# Side-chain preferences at a nanobody interface with an HPt domain-containing protein

The nanobody examined here covers a helical surface of its target, an HPt domain-containing protein, where hydrophobic side chains lie among polar and charged ones. All structures and binding effects described are computed, and however plausible, none has been measured.

Target sequence: MADDHQLPVLDSAALQSMADEAGLRTAQTFFDEYLQLLPKRAASVMRGLAAEDPASALEALVSLRVTSAIAGALRLEGYCRKVEQALRRGHKPDPAAVKAVLFANIRLLVREAARQGHLPAQQPNGPASGEGTPG

Starting nanobody: QVQLAETGGGLVQPGGARTLSCAASESISDALAVGWYRQAPGKPRELVAEIRMTGRLVYGDSLKGRFTISRDNAANTVNLQMNNLAPEDTALYYCNALAIRDGKLHRYWGQGTQVTVSS

This is the structural model for those sequences.
């Protein structure tokens, strides 16, 4: 199964279905939090891998995979599943390779989210990405 | 199943203050949003205030800085301080949490606590 080029970066059908079922505010809240938490969740994966702590890395990967599935971020979801499988089989994925793929997928996802009109053109770089919208 | 229980409602005079508290049956520290909604008779339910998982605070447009939300993760509670209450604030106030459970997004509601501001 092709893992990144046949899957959409962001499947608008998943988020639209959430908006239809639970309301636009719920969908926007989820997506805003999902995008803002991506760097932190990716960093948690990398900390677990660097520490050679597969339980820690798996916990972070599950969190990232599940939220990506809900968001319709199918490439990122698929990659998380791939790394999880490797860890569960006792393999040690190369942290540099995982970092490169994770952050490339996050960059694509943020750009695609902006293209679909889900957020202002905000880049997923650095620790300042958590600015909120006051009510 | 997350269960939410509100306390602190009741009758209050105009200009008065009141604190609502919401206790959760299990940890909600991982909730994407936790906070308060309200519904006056004949009106749609509206956001009062919520705390996002990122720590961001979001308040409803009509509240003009009179309400403050906070949470105590050790006590597993979410509190709403309401000041300078007016008859327009009369409503059923619901605690609400948006969280992922069993791989799915769920929205949990309390049964509500009535706040009545005498006119």
């Amino acid at each position: 199964m092709a893992d990144d080029h046949q899957l959409p970066v962001l499947d608008s059908a998943a988020l639209q279905s959430m908006a239809d079922e639970a309301g636009l505010r719920t969908a926007q809240t989820f997506f805003d939090e999902y995008l803002q938490l991506l760097p932190k969740r990716a960093a948690s994966v990398m900390r677990g891998l660097a520490a050679e702590d597969p339980a820690s890395a798996l916990e972070a990967l599950v969190s990232l995979r599940v939220t990506s599935a809900i968001a319709g971020a199918l490439r990122l979801e698929g990659y998380c599943r791939k790394v999880e499988q490797a860890l569960r089989r006792g393999h040690k994925p190369d942290p540099a390779a995982v970092k490169a793929v994770l952050f490339a997928n996050i960059r694509l996802l943020v750009r695609e989210a902006a293209r679909q009109g889900h957020l202002p053109a905000q880049q997923p770089n650095g620790p300042a990405s958590g600015e909120g919208t006051p009510g | 199943q997350v269960q939410l229980a509100e306390t602190g409602g009741g009758l209050v005079q105009p200009g008065g203050a009141r604190t609502l508290s919401c206790a959760a049956s299990e940890s909600i520290s991982d909730a994407l949003a936790v906070g308060w909604y309200r519904q006056a008779p004949g009106k749609p339910r509206e956001l009062v205030a919520e705390i996002r998982m990122t720590g961001r605070l979001v308040y409803g447009d009509s509240l003009k800085g009179r309400f403050t939300i906070s949470r105590d993760n050790a006590a597993n509670t979410v509190n709403l301080q309401m000041n300078n209450l007016a008859p327009e604030d009369t409503a059923l106030y619901y605690c609400n949490a948006l969280a992922i459970r069993d791989g799915k997004l769920h929205r949990y509601w309390g049964q509500g606590t009535q706040v009545t501001v005498s006119s």

Numbering is sequential along each chain and follows no antibody scheme. Initially, the binder's CDR2 loop meets target Arg25, Thr29, Glu33, Gln36 and Leu37, and its framework also touches target Arg25. CDR1 rests on target Phe30 and Glu33, while CDR3 covers target Met18, Thr26, Thr29, Phe30 and Ile70. Each variant is made from, and compared with, the best design so far, called the template.

## CDR2 arginines and CDR3 hydrophobic residues

The first variant changes binder arginine 56 to lysine. The arginine only grazes target Glu33, Gln36 and Glu131. When lysine is introduced, the predicted complex is weaker. Lys56 makes no stable contact, and the binder shifts: its Met53 gains packing against target Phe30, Glu33 and Tyr34, but its Tyr37 and Glu50 lose their hydrogen bond and salt bridge to target Arg25. These polar losses may outweigh the added packing.

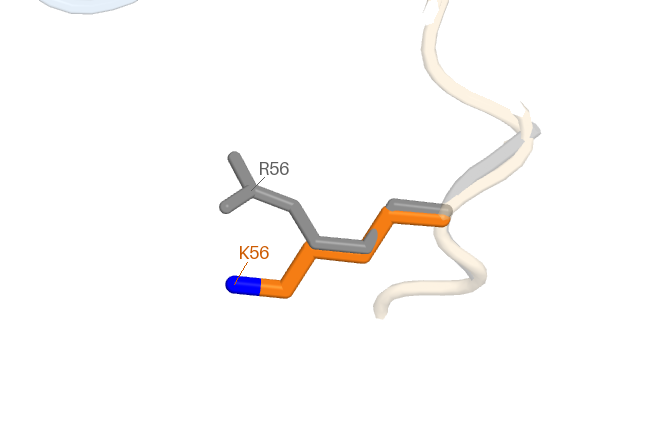
Arginine 56 (gray) to lysine (orange), with the old binder laid onto the new pose; target residues, blue in other close-ups, are too distant to appear. These views use one predicted model apiece and draw its polar contacts as dashes; the text goes by what most predictions agree on, which may be fewer bonds.

Binder arginine 52 to histidine alters a residue that lies against target Thr29 and forms a salt bridge with target Glu33, despite the like charge of target Arg25 nearby. It would seem that the mutation leaves predicted affinity far lower. No reliable pose emerges, perhaps because histidine, shorter and mostly uncharged, cannot sustain the bridge.

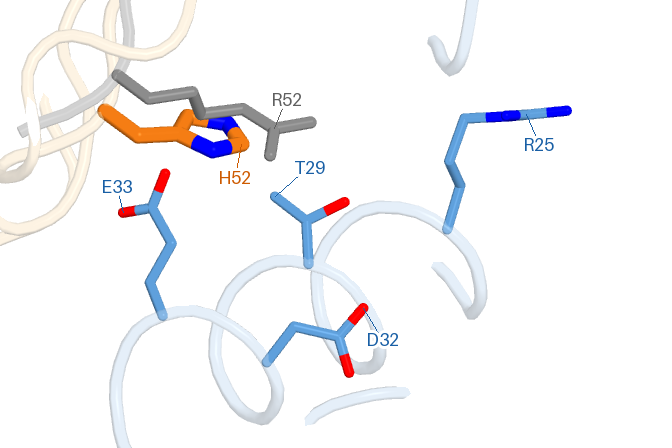
Arginine 52 to histidine, with target Arg25, Thr29, Asp32 and Glu33.

In CDR3, leucine 105 to glycine removes a side chain that rests on target Met18 and Phe30. Probably, this leaves the modelled binder holding the target less tightly. It adopts a different pose, in which Gly105 merely brushes target Val66. Lost hydrophobic contact and a more flexible loop could both contribute.

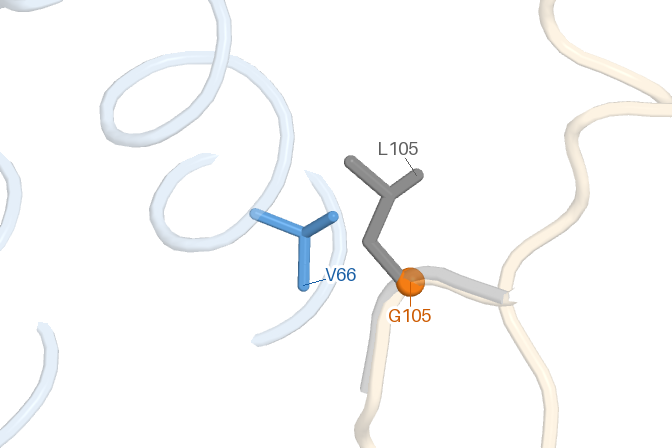
Leucine 105 to glycine near target Val66, with the old binder laid onto the new pose.

In the same loop, isoleucine 100 to phenylalanine changes the residue that meets target Ile70. With phenylalanine, the binder is expected to bind far less avidly. It cannot be placed with confidence, which suggests that a broad, rigid ring fits poorly where the branched aliphatic chain sits.

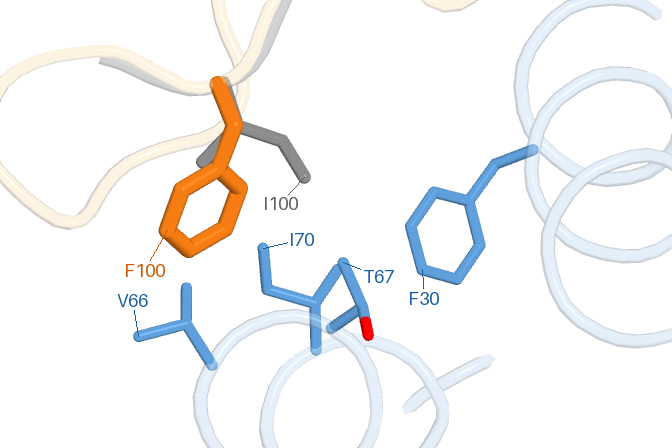
Isoleucine 100 to phenylalanine, overlaid on the template pose, with target Phe30, Val66, Thr67 and Ile70.

## The surface around target Glu33

Binder threonine 54 to tyrosine replaces a residue that hydrogen-bonds to target Glu33 through both backbone and side chain, and also touches target Gln36 and Leu37. When tyrosine is introduced, the computed complex is much weaker and has no dependable pose. Tyrosine retains a hydroxyl, but presumably carries it too far from the backbone to make the same bond.

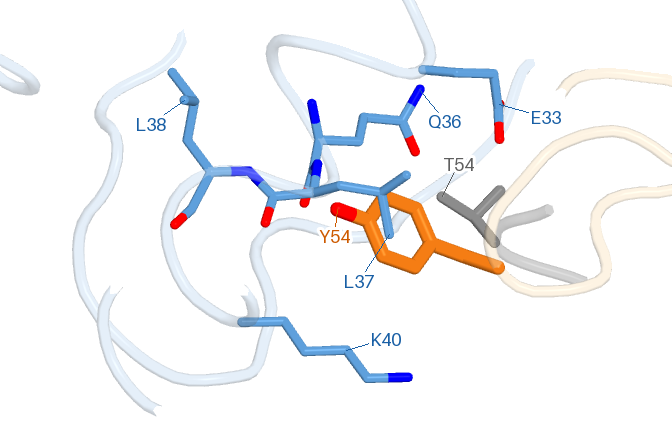
Threonine 54 to tyrosine, overlaid on the template pose, with target Glu33, Gln36, Leu37 and Lys40.

The next variant combines leucine 32 to phenylalanine with threonine 54 to serine. Binder Leu32, in CDR1, lies against target Phe30 and Glu33, the glutamate to which the threonine bonds. The pair would seem to leave predicted affinity about where it was, and the template stands. Although the pose shifts, Phe32 keeps the same partners, and Ser54 keeps both hydrogen bonds while losing the threonine's packing. A small hydroxyl residue may therefore suffice, though the two mutations could also offset each other.

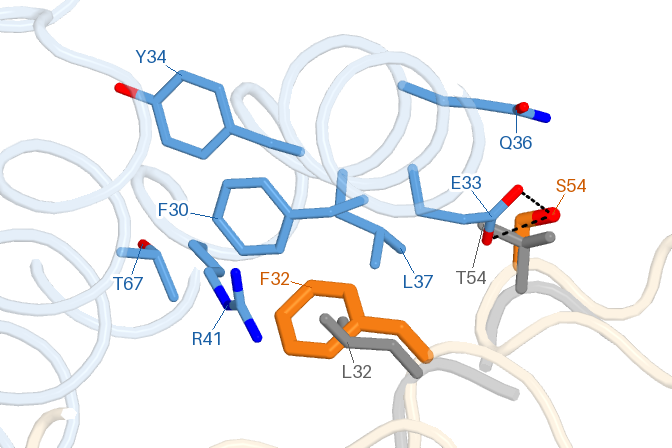
Leucine 32 to phenylalanine and threonine 54 to serine, with target residues including Phe30, Glu33, Gln36 and Leu37.

Binder methionine 53 to leucine concerns a residue whose backbone bonds to target Glu33 and whose side chain meets target Leu37. Probably, leucine leaves the modelled binder holding the target more tightly, and this variant becomes the template. Both contacts persist in a shifted pose, so they do not themselves explain the gain. The less flexible leucine may cost less to order against the target.

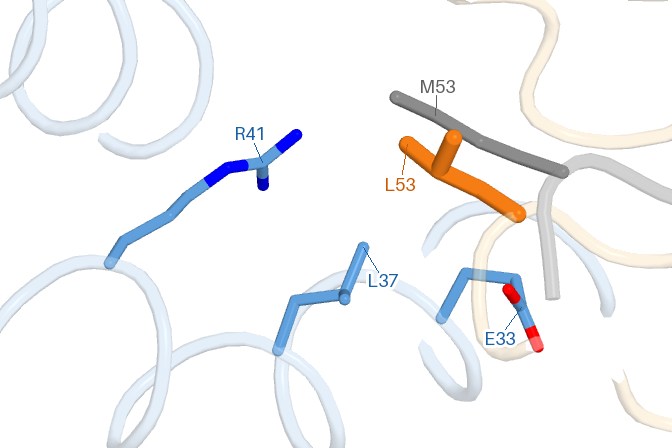
Methionine 53 to leucine, with target Glu33, Leu37 and Arg41.

Binder arginine 56 to isoleucine changes a residue with no stable target contact in this template. With isoleucine, the binder is predicted to bind far less avidly, and its placement is uncertain. No direct contact accounts for this; an effect on loop shape or on charge attraction is possible.

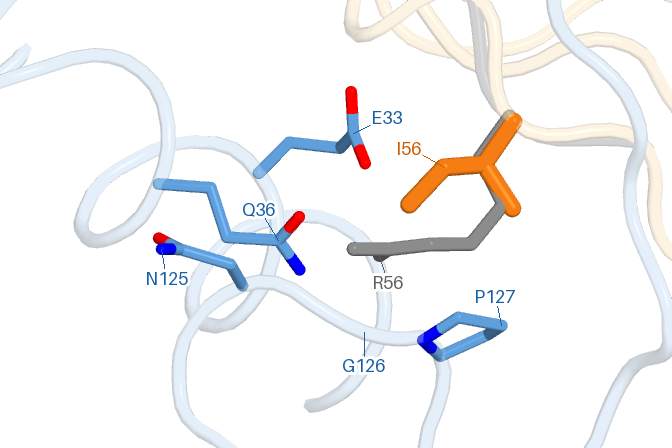
Arginine 56 to isoleucine, overlaid on the template pose, with target residues including Glu33, Gln36 and Pro127.

Binder threonine 54 to methionine exchanges the hydroxyl that bonds to target Glu33 for a flexible, nonpolar chain. When methionine is introduced, the predicted complex is far weaker, with no convincing pose. A longer side chain that cannot donate a hydrogen bond is likely to be a poor neighbour for the carboxylate.

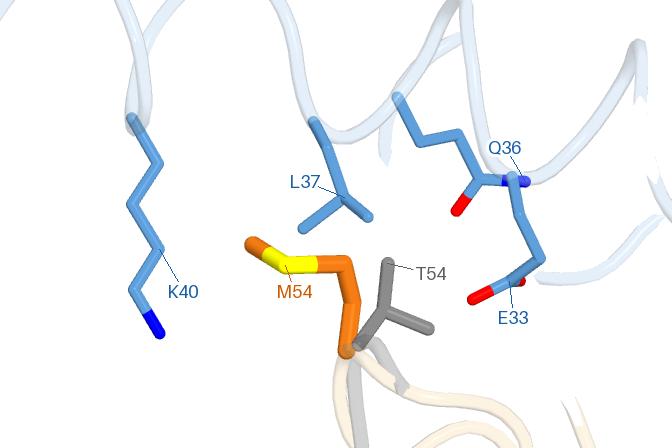
Threonine 54 to methionine, overlaid on the template pose, with target Glu33, Gln36, Leu37 and Lys40.

Binder arginine 52 to lysine conserves the charge of the residue that pairs with target Glu33. It would seem that lysine leaves computed affinity much lower. Lys52 still touches target Thr29 and Glu33, and hydrogen-bonds to the former, but the salt bridge disappears while the like charge of target Arg25 remains close. Taken with the histidine variant, this suggests that the bridge needs arginine's reach and geometry as well as its charge.

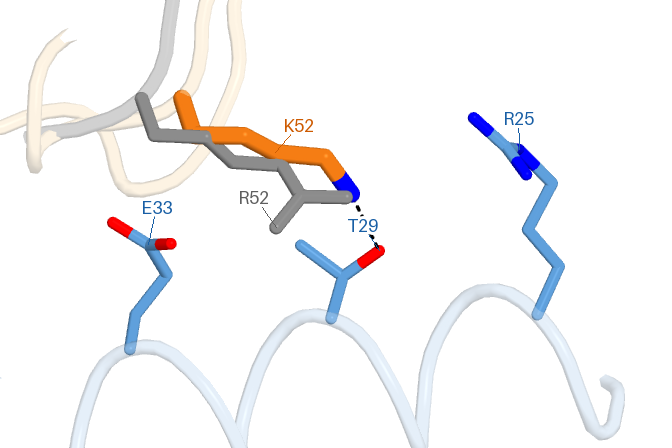
Arginine 52 to lysine, with target Arg25, Thr29 and Glu33.

Binder leucine 53 to alanine shortens the side chain lying against target Leu37. Probably, alanine leaves the modelled binder less tightly bound. The backbone bond to target Glu33 survives, but the contact with target Leu37 is lost, the pose shifts, and binder Thr54 no longer packs against the glutamate. Position 53 appears to need the hydrophobic reach that methionine and leucine both supply.

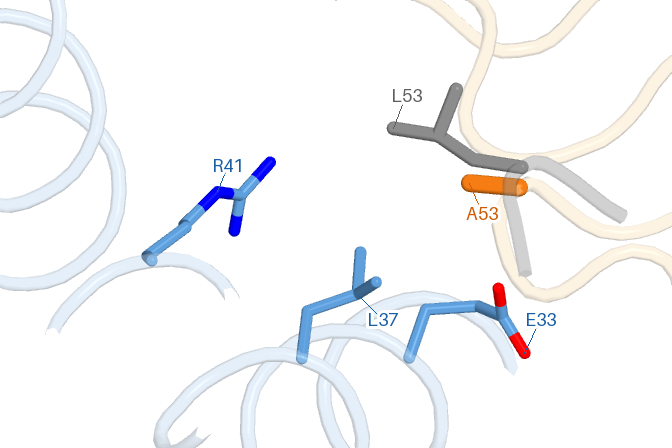
Leucine 53 to alanine, with target Glu33, Leu37 and Arg41.

Two CDR2 mutations come together in glutamate 50 to leucine and arginine 56 to leucine. The glutamate forms a salt bridge with target Arg25, whereas the arginine has no lasting partner. With both leucines, the binder is expected to bind far less avidly, and no reliable pose is found. Removing the bridge is a plausible cause, but position 56 is sensitive on its own, so the effect cannot be assigned to either mutation.

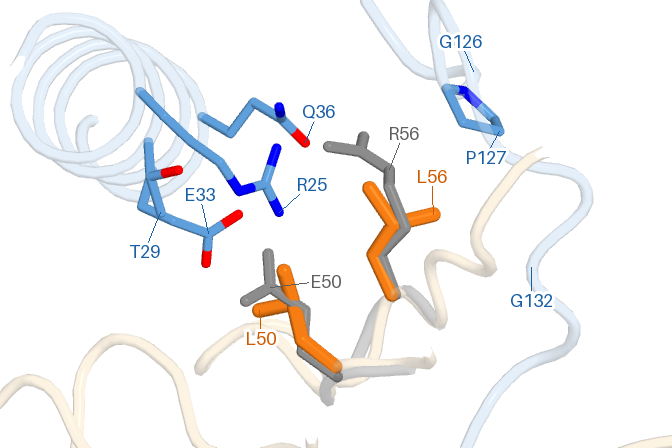
Glutamate 50 to leucine and arginine 56 to leucine, overlaid on the template pose, with target residues including Arg25, Thr29, Glu33 and Gln36.

## The centre of the interface and its CDR3 flank

In CDR3, histidine 106 to glutamine alters a residue that makes no persistent contact with the target. When glutamine is introduced, the predicted complex is about as tight as before, and the mutation is not carried forward. Gln106 likewise finds no partner, which probably explains the indifference.

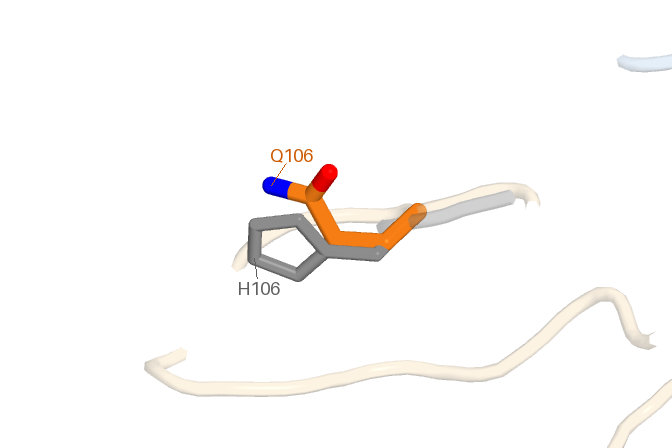
Histidine 106 to glutamine, with no target residue near enough to be drawn.

Binder leucine 32 to isoleucine moves a branch point in a side chain that, in the current template, rests only on target Phe30. It would seem that the mutation leaves predicted affinity higher, and it joins Leu53 in the template. Ile32 touches target Thr29 and Glu33 as well as Phe30. Since the two residues are the same size, a better match of shape is the likely reason.

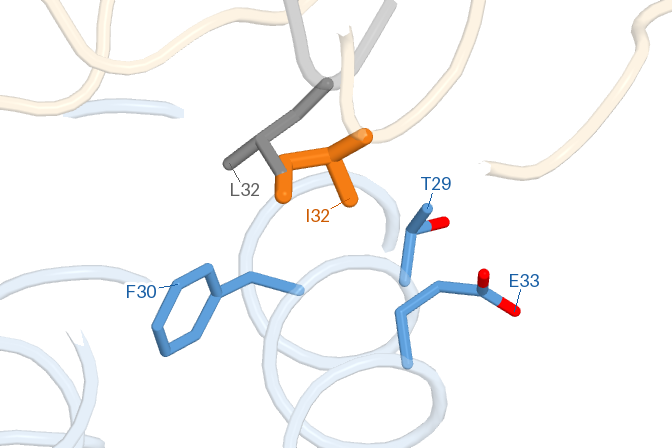
Leucine 32 to isoleucine, with target Thr29, Phe30 and Glu33.

Binder threonine 54 to histidine puts a polar ring in place of the side chain that bonds to target Glu33 and touches target Gln36 and Leu37. Probably, histidine leaves the modelled binder holding the target far less tightly. Its pose is unresolved, as with tyrosine and methionine. Only serine, in a double mutant, has been tolerated here, which points to a confined site suited to a short hydroxyl side chain.

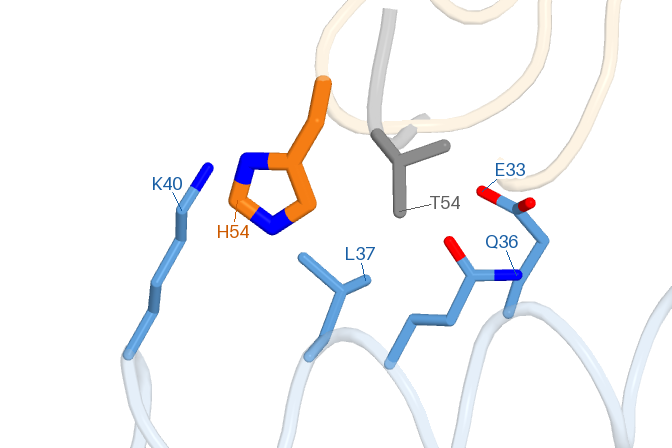
Threonine 54 to histidine, overlaid on the template pose, with target Glu33, Gln36, Leu37 and Lys40.

In CDR3, leucine 98 to phenylalanine enlarges a residue lying on target Thr26 and Thr29. With phenylalanine, the binder is predicted to bind much less avidly. Yet Phe98 keeps both partners and adds target Phe30, while binder Leu105 gains target Ile70. The contacts do not explain the loss, although the ring may introduce strain.

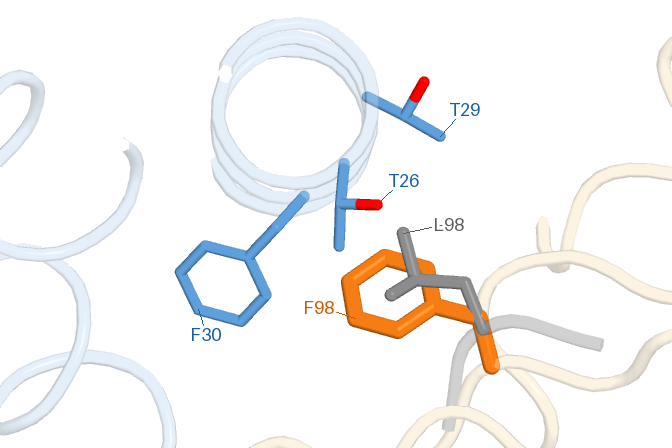
Leucine 98 to phenylalanine, with target Thr26, Thr29 and Phe30.

Another CDR3 variant pairs glycine 103 to glutamate with arginine 107 to glutamine. The glycine only skims target Val66 and Ile70, and the arginine hydrogen-bonds to target Thr26 while lying near the like charge of target Arg25. When both mutations are introduced, the computed complex is tighter, and both are retained. Glu103 forms a salt bridge with target Arg65 and rests against target Val66, whereas Gln107 just grazes target Ala22 and Thr26. As the pose shifts, binder Arg52 gains a hydrogen bond to target Thr29, which binder Leu98 ceases to pack against. The new bridge and the relief of repulsion may both help, but neither mutation is tested alone.

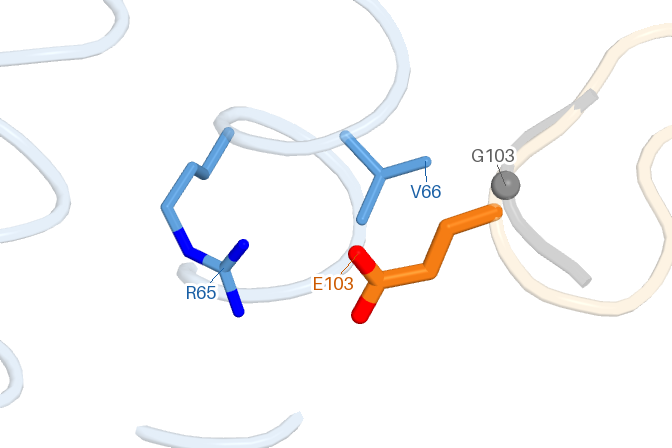
Glycine 103 to glutamate, with target Arg65 and Val66.

## The interface as a whole

The best design carries leucine 32 to isoleucine, methionine 53 to leucine, glycine 103 to glutamate and arginine 107 to glutamine. Its interface is modelled with confidence, and its predicted binding is far better than that of the starting nanobody.

Final nanobody: QVQLAETGGGLVQPGGARTLSCAASESISDAIAVGWYRQAPGKPRELVAEIRLTGRLVYGDSLKGRFTISRDNAANTVNLQMNNLAPEDTALYYCNALAIRDEKLHQYWGQGTQVTVSS

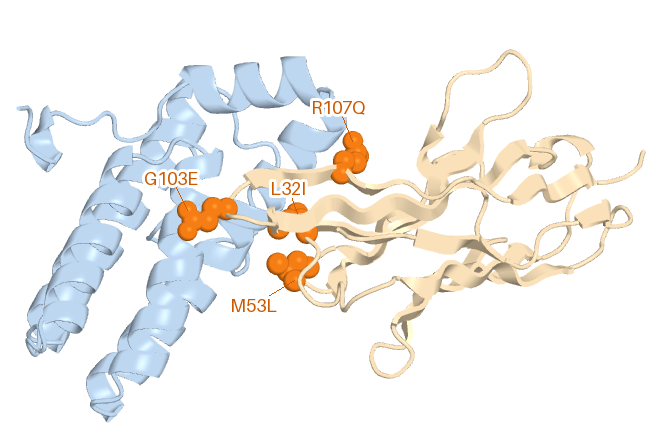
The final complex, with the target in pale blue, the binder in pale orange and the side chains that differ from the start as orange spheres.

The predictions favor a binder that holds target Glu33 through an arginine at position 52, the backbone at 53 and 54, and a small hydroxyl side chain at 54. They also favor acidic partners for the target's arginines: Glu50, supported by framework Tyr37 and Leu47, for target Arg25, and Glu103 for target Arg65. The evidence for Glu103 comes only in combination with a neutral glutamine at 107.

Around these polar contacts, branched aliphatic side chains fare best: Ile32 and Leu105 on target Phe30, Leu53 on target Leu37, Leu98 on target Thr26 and Ile100 on target Ile70. In the binder, the predictions argue against phenylalanine at 98 or 100, large residues at 54, very small ones at 53 or 105, and even lysine at 52. They also favor keeping Arg56, since every variant that replaces it fares worse, although it has little direct contact with the target.